Mutations in a nanobody designed against Aquimarina hydroxymyristoyl-ACP dehydratase

The starting design was a 112-residue nanobody (VHH) that sat against a patch made mostly of β-strands on hydroxymyristoyl-ACP dehydratase from Aquimarina. All structures and binding effects described here were computed, not measured. Residues are numbered sequentially along each chain rather than by an antibody scheme.

Target sequence: MTTLSILKELPYQKPFLFVDRIIHVNEQQITGTYTFLEDEYFYKGHQKKEPVTPGFILIECMSQIGLVSLGIYLFRNELRDEPLGVAITDTNIHFYTSVLPGEKVTVISDKEYFKFNILKCKMVMYDSKQNLIAKGTITAKLTP

Starting nanobody sequence: EVQLVESGGGLVQAGGSLRLSCVASGIDIDNGLHAWYRQPPGNERDWVATIFGDHTNYADSVKGRFTVSRDNAKNTLYLQMNSLEPEDTATYYCWDDQEDIWGQGTLVTVSS

Backbone model:
Amino acid sequence: MTTLSILKELPYQKPFLFVDRIIHVNEQQITGTYTFLEDEYFYKGHQKKEPVTPGFILIECMSQIGLVSLGIYLFRNELRDEPLGVAITDTNIHFYTSVLPGEKVTVISDKEYFKFNILKCKMVMYDSKQNLIAKGTITAKLTP
Amino acid sequence: EVQLVESGGGLVQAGGSLRLSCVASGIDIDNGLHAWYRQPPGNERDWVATIFGDHTNYADSVKGRFTVSRDNAKNTLYLQMNSLEPEDTATYYCWDDQEDIWGQGTLVTVSS
């Protein structure tokens, strides 16, 4: 399964798709990138004085790159006509720096646990200068 | 102005080793997401290894045999290739994420 096929299999579309590129993937790790657009819909309301990427949108970006994309790879021999089902069951994310409109982020995700269709990943998000934006874990139940 | 130049390719017998270099100019290797890819004759370009800060990762086919690293003083990425096999024969490219730029490649031929 190619990194381009992973993008095609994602169950998201604009304006709720936060994956531009999967750099690499294997059984243990995935790395991907996204550039937040200047005109993303949430900047209109978050926040009144200055646009900044909401923390929950950063979590969603981390989940789409680091968990869902890896899940598509892990189930590559089992996916059929339906998109991979994803139900997030737990998040534990700490935030360090803000992400502004126009900024590019890199997400690195390591598989910590994958049994009984439960995927837990330890992941980090960096900006283009390698500053730590966020890190922690996300766990989801996956349905192939 | 931004340029990546690979070197160190050549002919090697199976079981041998090579170290590839990728010298960057116009960008700082230390700050970027970089990768090595390879294109076997008549095939598509395949991912080999990634480095980003202190993070490294490898394609399953090369894990344990190849090591990516960098030397910040020389602004150079390296790919140490050990236990080479004929299926490692390819043109090897380095890639920079920030500028989305490739080097011209260096050919590695592994004979049996």
């Amino acid at each position: 399964m190619t990194t381009l096929s992973i993008l095609k299999e994602l169950p998201y579309q604009k304006p709720f798709l936060f994956v531009d590129r999967i750099i690499h993937v294997n059984e243990q790790q995935i790395t991907g990138t996204y550039t937040f657009l200047e005109d993303e819909y949430f900047y209109k309301g978050h926040q009144k004085k200055e646009p900044v990427t909401p923390g929950f949108i950063l979590i969603e970006c981390m989940s789409q790159i680091g968990l869902v994309s890896l899940g598509i790879y892990l189930f590559r021999n089992e996916l059929r006509d339906e998109p991979l089902g994803v139900a997030i069951t737990d998040t534990n994310i700490h935030f360090y720096t803000s992400v502004l409109p126009g900024e590019k982020v890199t997400v690195i995700s390591d598989k910590e646990y994958f049994k009984f269709n439960i995927l837990k990943c330890k992941m980090v998000m960096y900006d283009s200068k390698q500053n730590l934006i966020a890190k922690g874990t996300i766990t989801a139940k996956l349905t192939p | 102005e931004v340029q990546l130049v690979e070197s160190g390719g050549g002919l090697v017998q199976a079981g041998g080793s090579l170290r590839l270099s990728c010298v960057a100019s116009g960008i700082d290797i230390d700050n970027g997401l970089h990768a090595w890819y390879r294109q076997p004759p008549g095939n598509e370009r395949d991912w080999v290894a990634t480095i980003f800060g202190d993070h490294t990762n490898y394609a399953d086919s090369v894990k344990g045999r190849f090591t990516v690293s960098r030397d910040n003083a020389k602004n150079t990425l390296y790919l140490q290739m050990n236990s080479l096999e004929p299926e490692d024969t390819a043109t090897y490219y380095c890639w920079d994420d920030q500028e989305d730029i490739w080097g011209q490649g260096t050919l590695v031929t592994v004979s049996s």

In the nanobody's CDR2, Phe52 and His55 together covered target Thr106, Ile108, Tyr126 and Gln130. Binder Trp47, Thr50 and Asn57 surrounded target His24, while binder Leu33 and Trp95 lay against target Ile23. In CDR3, Asp97 and Asp100 formed salt bridges with target Lys104 and Arg21, respectively. Each new design was made from, and compared with, the best one so far, called the reference. Mutations, all in the binder, were carried forward only when their design became the reference.

L33F caused a large predicted loss of affinity. The leucine in CDR1 had rested against target Ile23, and with phenylalanine the nanobody could not be placed reliably. The rigid aromatic ring may have been too bulky for the space beside that isoleucine.

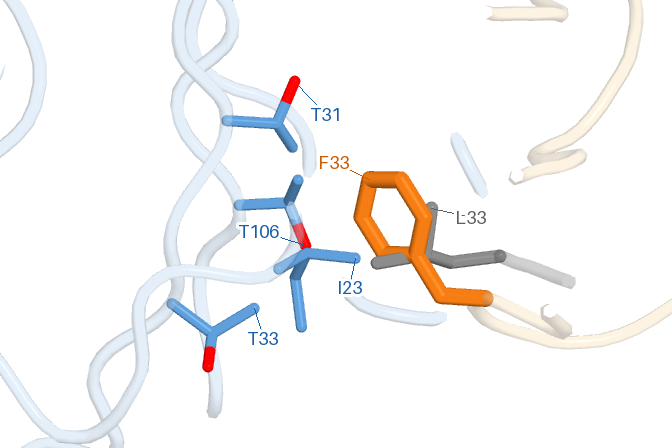
L33F is shown near target Ile23, Thr31, Thr33 and Thr106, with the old side chain gray, the new one orange and target residues blue. Here and below, any dashes link polar atoms that lie close in one sampled model; only those that persist from model to model count as bonds in the text.

G53V gave a predicted gain, and this design became the reference. The CDR2 glycine had only grazed target Gln130, whereas valine packed against both Tyr126 and Gln130. A small branched side chain probably filled unused space there, outweighing a lost contact between binder Trp95 and target Arg21.

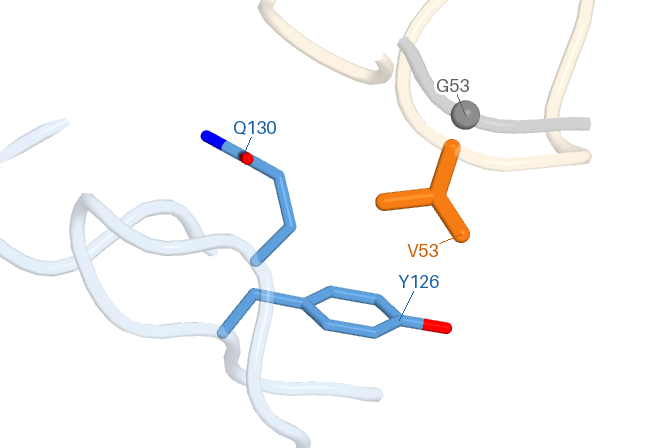
G53V is shown beside target Tyr126 and Gln130.

With G32Y and L33Q together, predicted affinity fell sharply. Binder Gly32 had lain at the edge of target Gln130 and binder Leu33 against target Ile23, but the mutant yielded no dependable model of the complex. Tyrosine may have crowded the loop, or polar glutamine may have suited the isoleucine poorly.

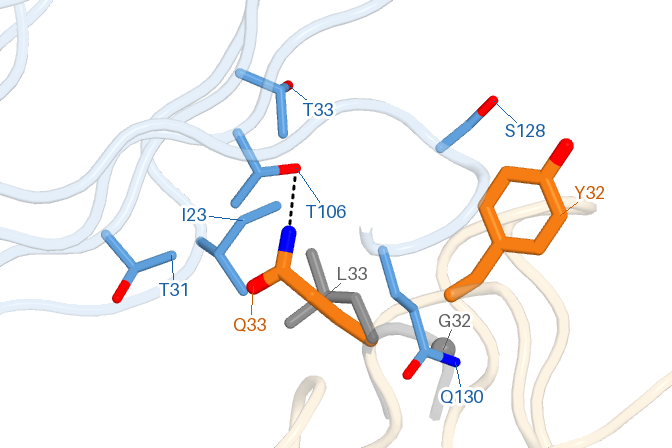
L33Q and G32Y appear with target residues including Ile23 and Gln130.

N31K, F52Y and N57G left predicted affinity essentially unchanged and were not kept. Binder Tyr52 preserved the phenylalanine's packing and added a hydrogen bond to the backbone of target Asp127. However, binder Gly57 gave up hydrogen bonds to target Asn26 and Gln29, and binder Lys31 had less contact with target Gln130 than asparagine had. These effects may have cancelled.

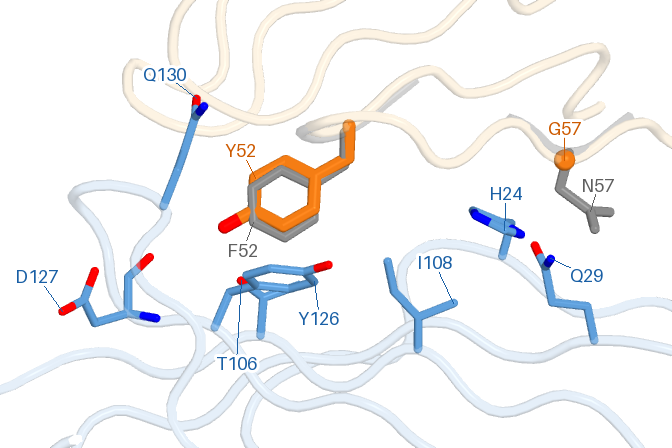
F52Y and N57G are drawn with target residues including His24, Gln29, Tyr126 and Asp127.

A large predicted loss followed N31Q, G32D and D54R. Binder position 31 no longer packed against target Gln130, the new aspartate only brushed that residue, and the arginine found no lasting partner. These modest contact changes did not explain the size of the loss.

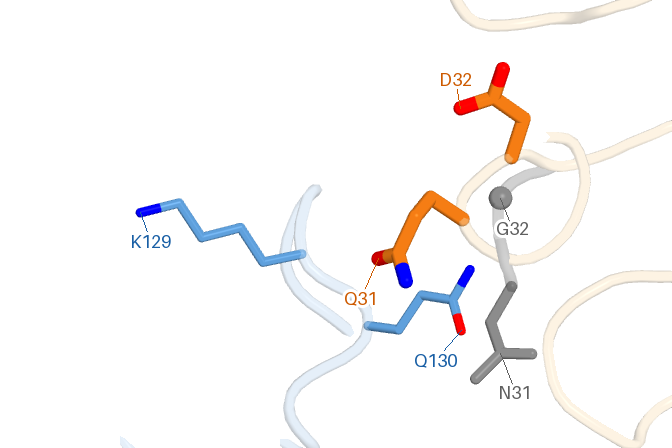
N31Q and G32D are shown near target Lys129 and Gln130.

Predicted affinity rose with N31K and D97E, and both joined G53V in the reference. Binder Asp97 had paired only with target Lys104, whereas glutamate, one methylene longer, bridged target Lys104 and Arg21 and lay against Ile23. Binder Lys31 made little contact, although neighboring Gly32 gained a backbone hydrogen bond to target Gln130. The longer acid offered a plausible explanation, but neither mutation was tested alone.

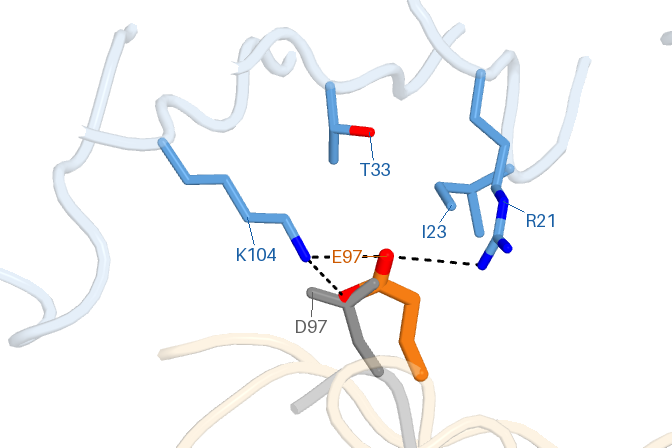
D97E is shown with target Arg21, Ile23, Thr33 and Lys104.

The combination of G32D, V53I and E97R lowered predicted affinity greatly. No bound arrangement could be modelled with confidence. Arginine put a positive charge where glutamate had paired with target Arg21 and Lys104, making repulsion a likely contributor. The other mutations could also have disturbed the fit around target Tyr126 and Gln130.

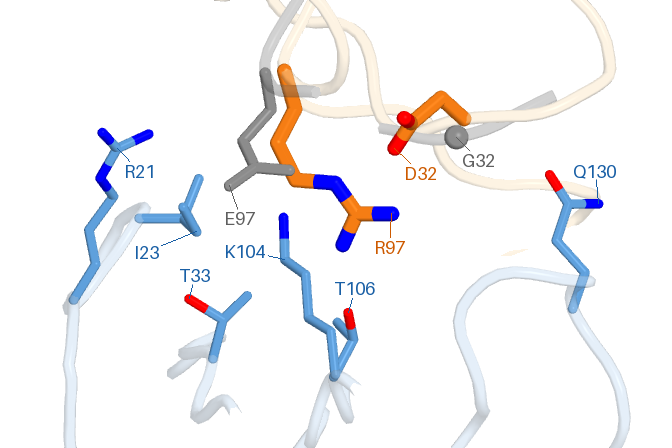
E97R and G32D are laid onto the reference pose, near target Arg21, Lys104 and Gln130.

W95R produced a large predicted loss. The tryptophan had covered target Ile23, while arginine brought a like charge close to target Arg21. Binder Glu97 also lost its salt bridge to target Lys104, and binder Gly32 its hydrogen bond to target Gln130. Despite some contacts gained elsewhere, trading a broad nonpolar surface for a cation appeared to suit this basic patch poorly.

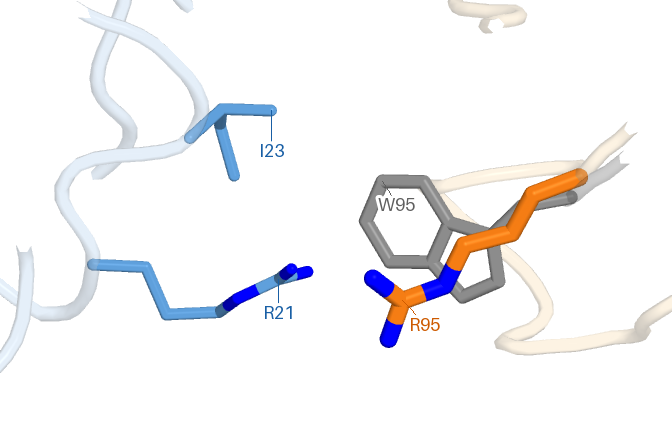
W95R is drawn beside target Arg21 and Ile23.

When T50H and Y58H were introduced, predicted affinity dropped steeply. Binder His50 touched target His24 and Thr31 but lacked the threonine's hydrogen bond to His24. Binder position 58 lost its backbone hydrogen bond to target Asn26. Because a backbone bond needs no particular side chain, its loss suggested that the loop had shifted.

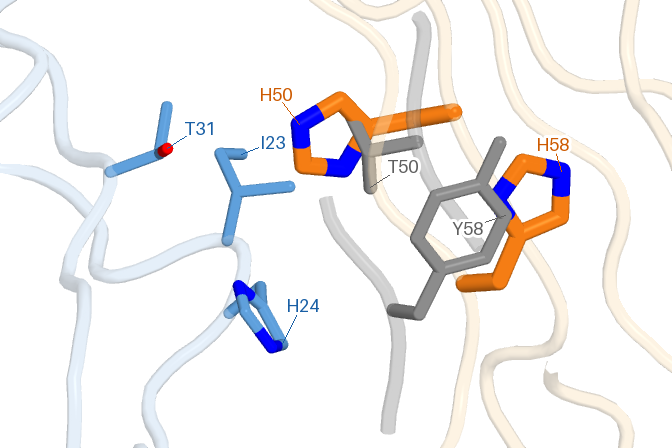
T50H and Y58H appear with target Ile23, His24 and Thr31.

T50H, W95A and E97Y together led to a large predicted loss, and the nanobody's position on the target became uncertain. The replaced side chains had supplied a hydrogen bond to target His24, packing against target Ile23, and salt bridges to target Arg21 and Lys104. With so much removed at once, no single cause could be assigned.

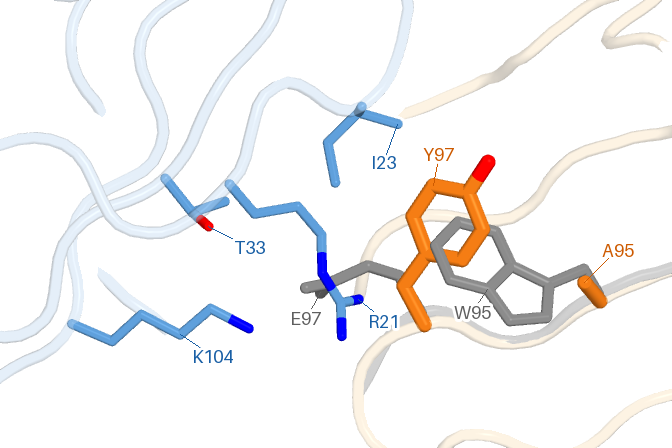
E97Y and W95A are superimposed on the reference pose, with target Arg21, Ile23, Thr33 and Lys104.

For H55I with E97Q, predicted affinity fell far below that of the reference, and no reliable pose emerged. Isoleucine could not reproduce the histidine's hydrogen bond to target Tyr126. Glutamine kept the glutamate's length but lacked the charge that had complemented target Arg21 and Lys104. Either change, or both, may have been responsible.

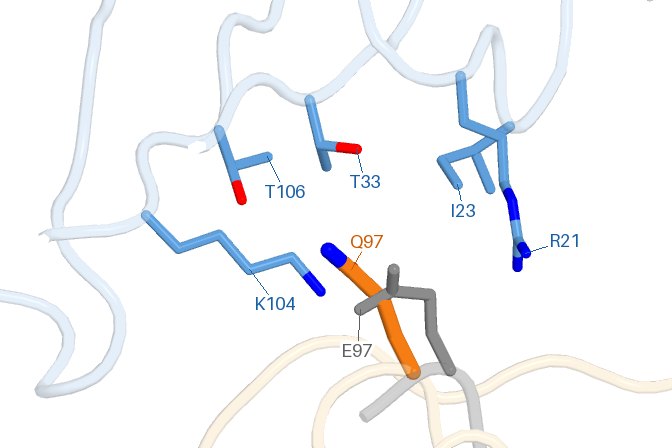
E97Q is shown with target residues including Arg21, Ile23 and Lys104.

V53H and D100E resulted in a predicted loss. Binder His53 kept the valine's packing partners and added a hydrogen bond to target Gln130, and binder Glu100 formed a salt bridge with target Arg21. Against that, binder Gly32 lost its backbone hydrogen bond to target Gln130. The contacts did not clearly explain the result, which showed that added polar contacts need not raise predicted affinity.

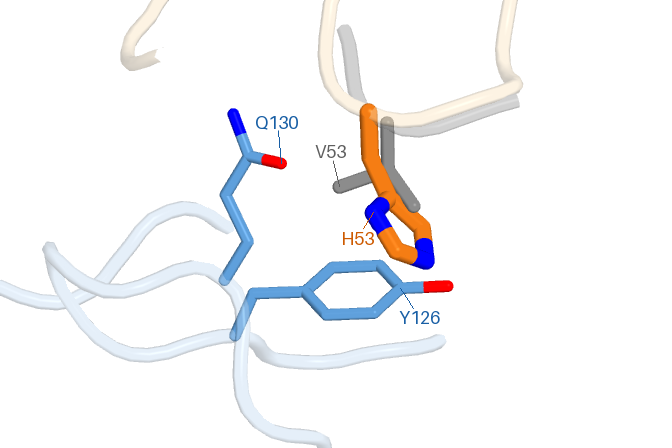
V53H is drawn next to target Tyr126 and Gln130.

T56L, N57G and Y58H brought a predicted gain, and all three entered the reference. Glycine gave up the asparagine's packing on target His24 and Gln29 and its hydrogen bond to Gln29, but the backbone of binder Leu56 now bonded to that glutamine. Binder His58 retained the backbone bond to target Asn26. Elsewhere, binder His55 reached target Val124, while binder Glu97 lost its salt bridge to target Arg21. Glycine's flexibility may have let CDR2 settle more closely, although the individual contributions were not separated.

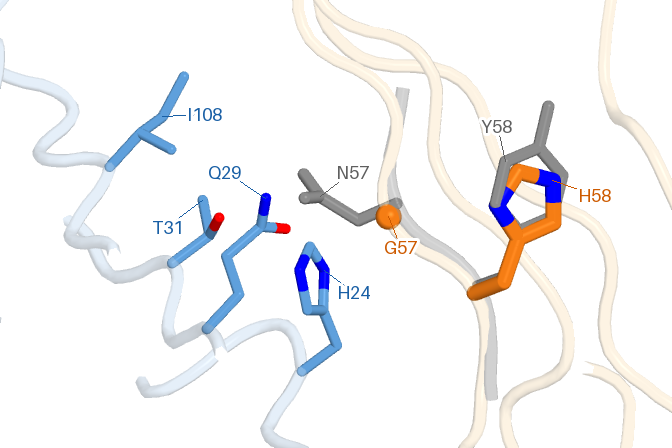
N57G and Y58H are shown with target His24, Gln29, Thr31 and Ile108.

T50L cut predicted affinity sharply. Leucine still lay against target His24 but had no hydroxyl to hydrogen-bond with it, and binder His55 lost contact with target Val124. Nonpolar packing alone apparently could not replace the small, polar threonine.

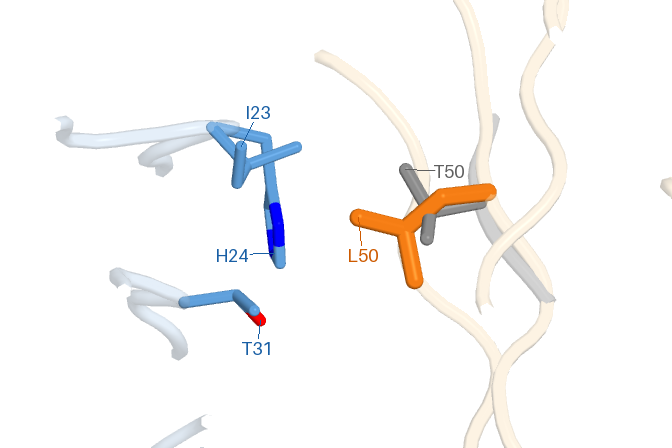
T50L appears beside target Ile23, His24 and Thr31.

With T50Q, the predicted loss was also large. Glutamine touched target His24 but hydrogen-bonded to Thr31 instead. Binder Leu56 and Asp60 lost their hydrogen bonds to target Gln29 and Glu27, and binder Phe52 lost its packing on target Gln130. Polarity was therefore not enough. Histidine, leucine and glutamine were all larger than threonine and all missed the bond to target His24, suggesting that size and bond geometry mattered.

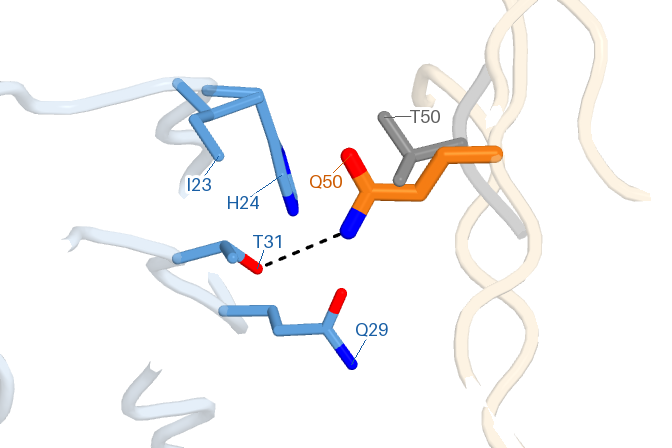
T50Q is shown among target Ile23, His24, Gln29 and Thr31.

Combining F52Y, G57H and W95D made predicted affinity fall steeply. Binder Tyr52 kept the same partners as phenylalanine. Binder His57 packed against target His24 and Gln29, but the backbone bond from binder Leu56 disappeared. Aspartate made no stable contact where tryptophan had covered target Arg21 and Ile23, although binder Glu97 regained its bridge to that arginine. Taken with W95R, this suggested that binder position 95 needed nonpolar bulk more than either charge, though W95D was not isolated.

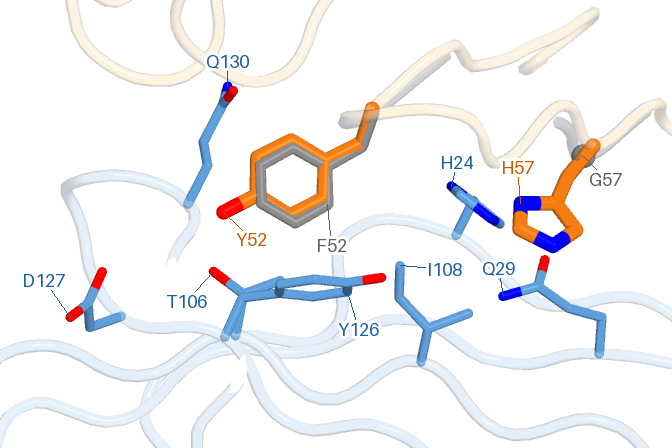
F52Y and G57H are drawn with target residues including His24, Gln29, Tyr126 and Gln130.

Predicted affinity fell with H55K. The histidine had packed against target Ile108, Val124 and Tyr126 and hydrogen-bonded to Tyr126, whereas lysine retained only the Ile108 contact. Binder Phe52 also lost contact with target Gln130. A flexible chain seemed a poor substitute for a compact ring that could both pack and hydrogen-bond.

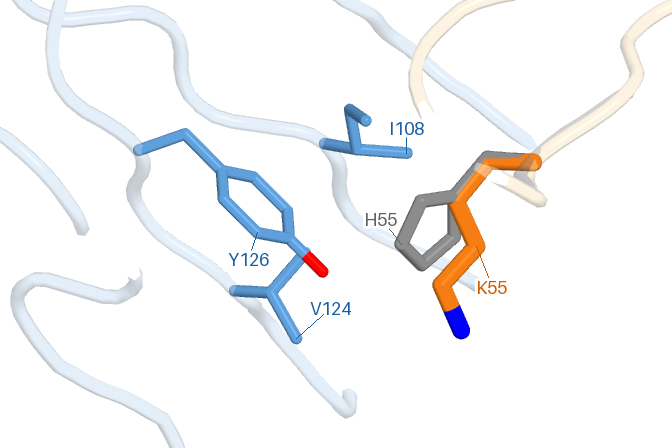
H55K is shown beside target Ile108, Val124 and Tyr126.

G57S made no appreciable difference to predicted affinity, so the reference kept glycine. Serine hydrogen-bonded to target His24 and Gln29, but binder Leu56 lost its backbone bond to target Gln29, and binder His55 its contact with target Val124. One set of interactions appeared to have replaced another of similar value.

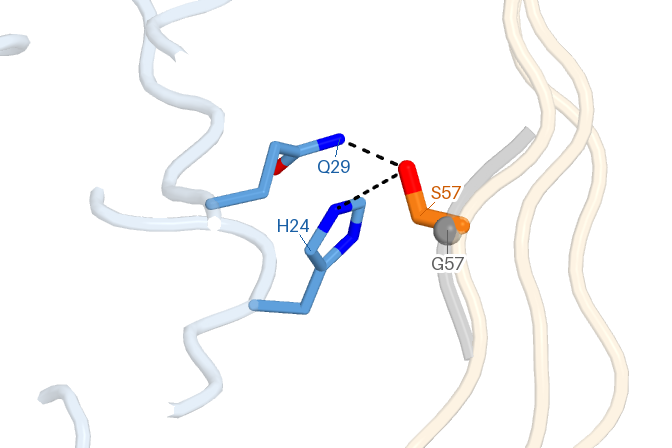
G57S appears with target His24 and Gln29.

The best design overall carried N31K, G53V, T56L, N57G, Y58H and D97E. It showed a large predicted gain over the starting nanobody, and its interface was modelled with confidence.

Final nanobody sequence: EVQLVESGGGLVQAGGSLRLSCVASGIDIDKGLHAWYRQPPGNERDWVATIFVDHLGHADSVKGRFTVSRDNAKNTLYLQMNSLEPEDTATYYCWDEQEDIWGQGTLVTVSS

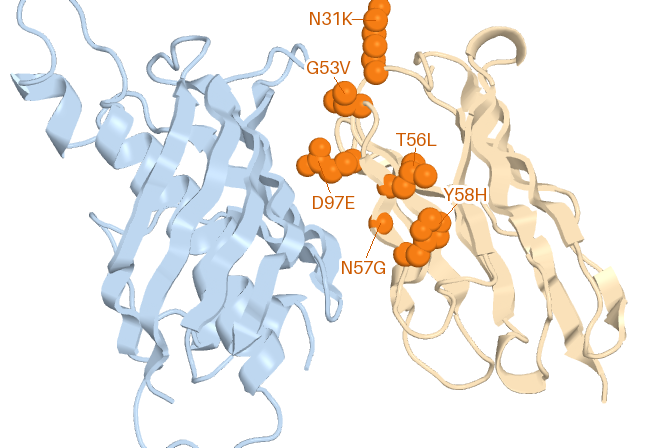
The whole final complex shows the target in pale blue and the binder in pale orange, with side chains that differ from the start as orange spheres.

Overall, the predictions favored a binder that engaged three neighboring parts of the target. Around target Arg21, Ile23 and Lys104, they favored an aliphatic Leu33, a broad aromatic Trp95 and an acid at binder position 97, glutamate in the best design. Every design that replaced Leu33 or Trp95, or removed that acid, suffered a large predicted loss, although the acid was only ever removed alongside other mutations.

At target His24, the predictions favored the small, hydrogen-bonding Thr50 of the binder, with the backbone of binder residues 56 and 58 bonding to target Gln29 and Asn26. Glycine and serine served about equally at binder position 57. Around target Tyr126, the favored binder side chains were an aromatic ring at 52, a compact nonpolar valine at 53 and histidine at 55. The changes to avoid, according to the predictions, were larger side chains at binder position 50, an aromatic ring at 33, lysine at 55, and positive charge facing target Arg21 and Lys104.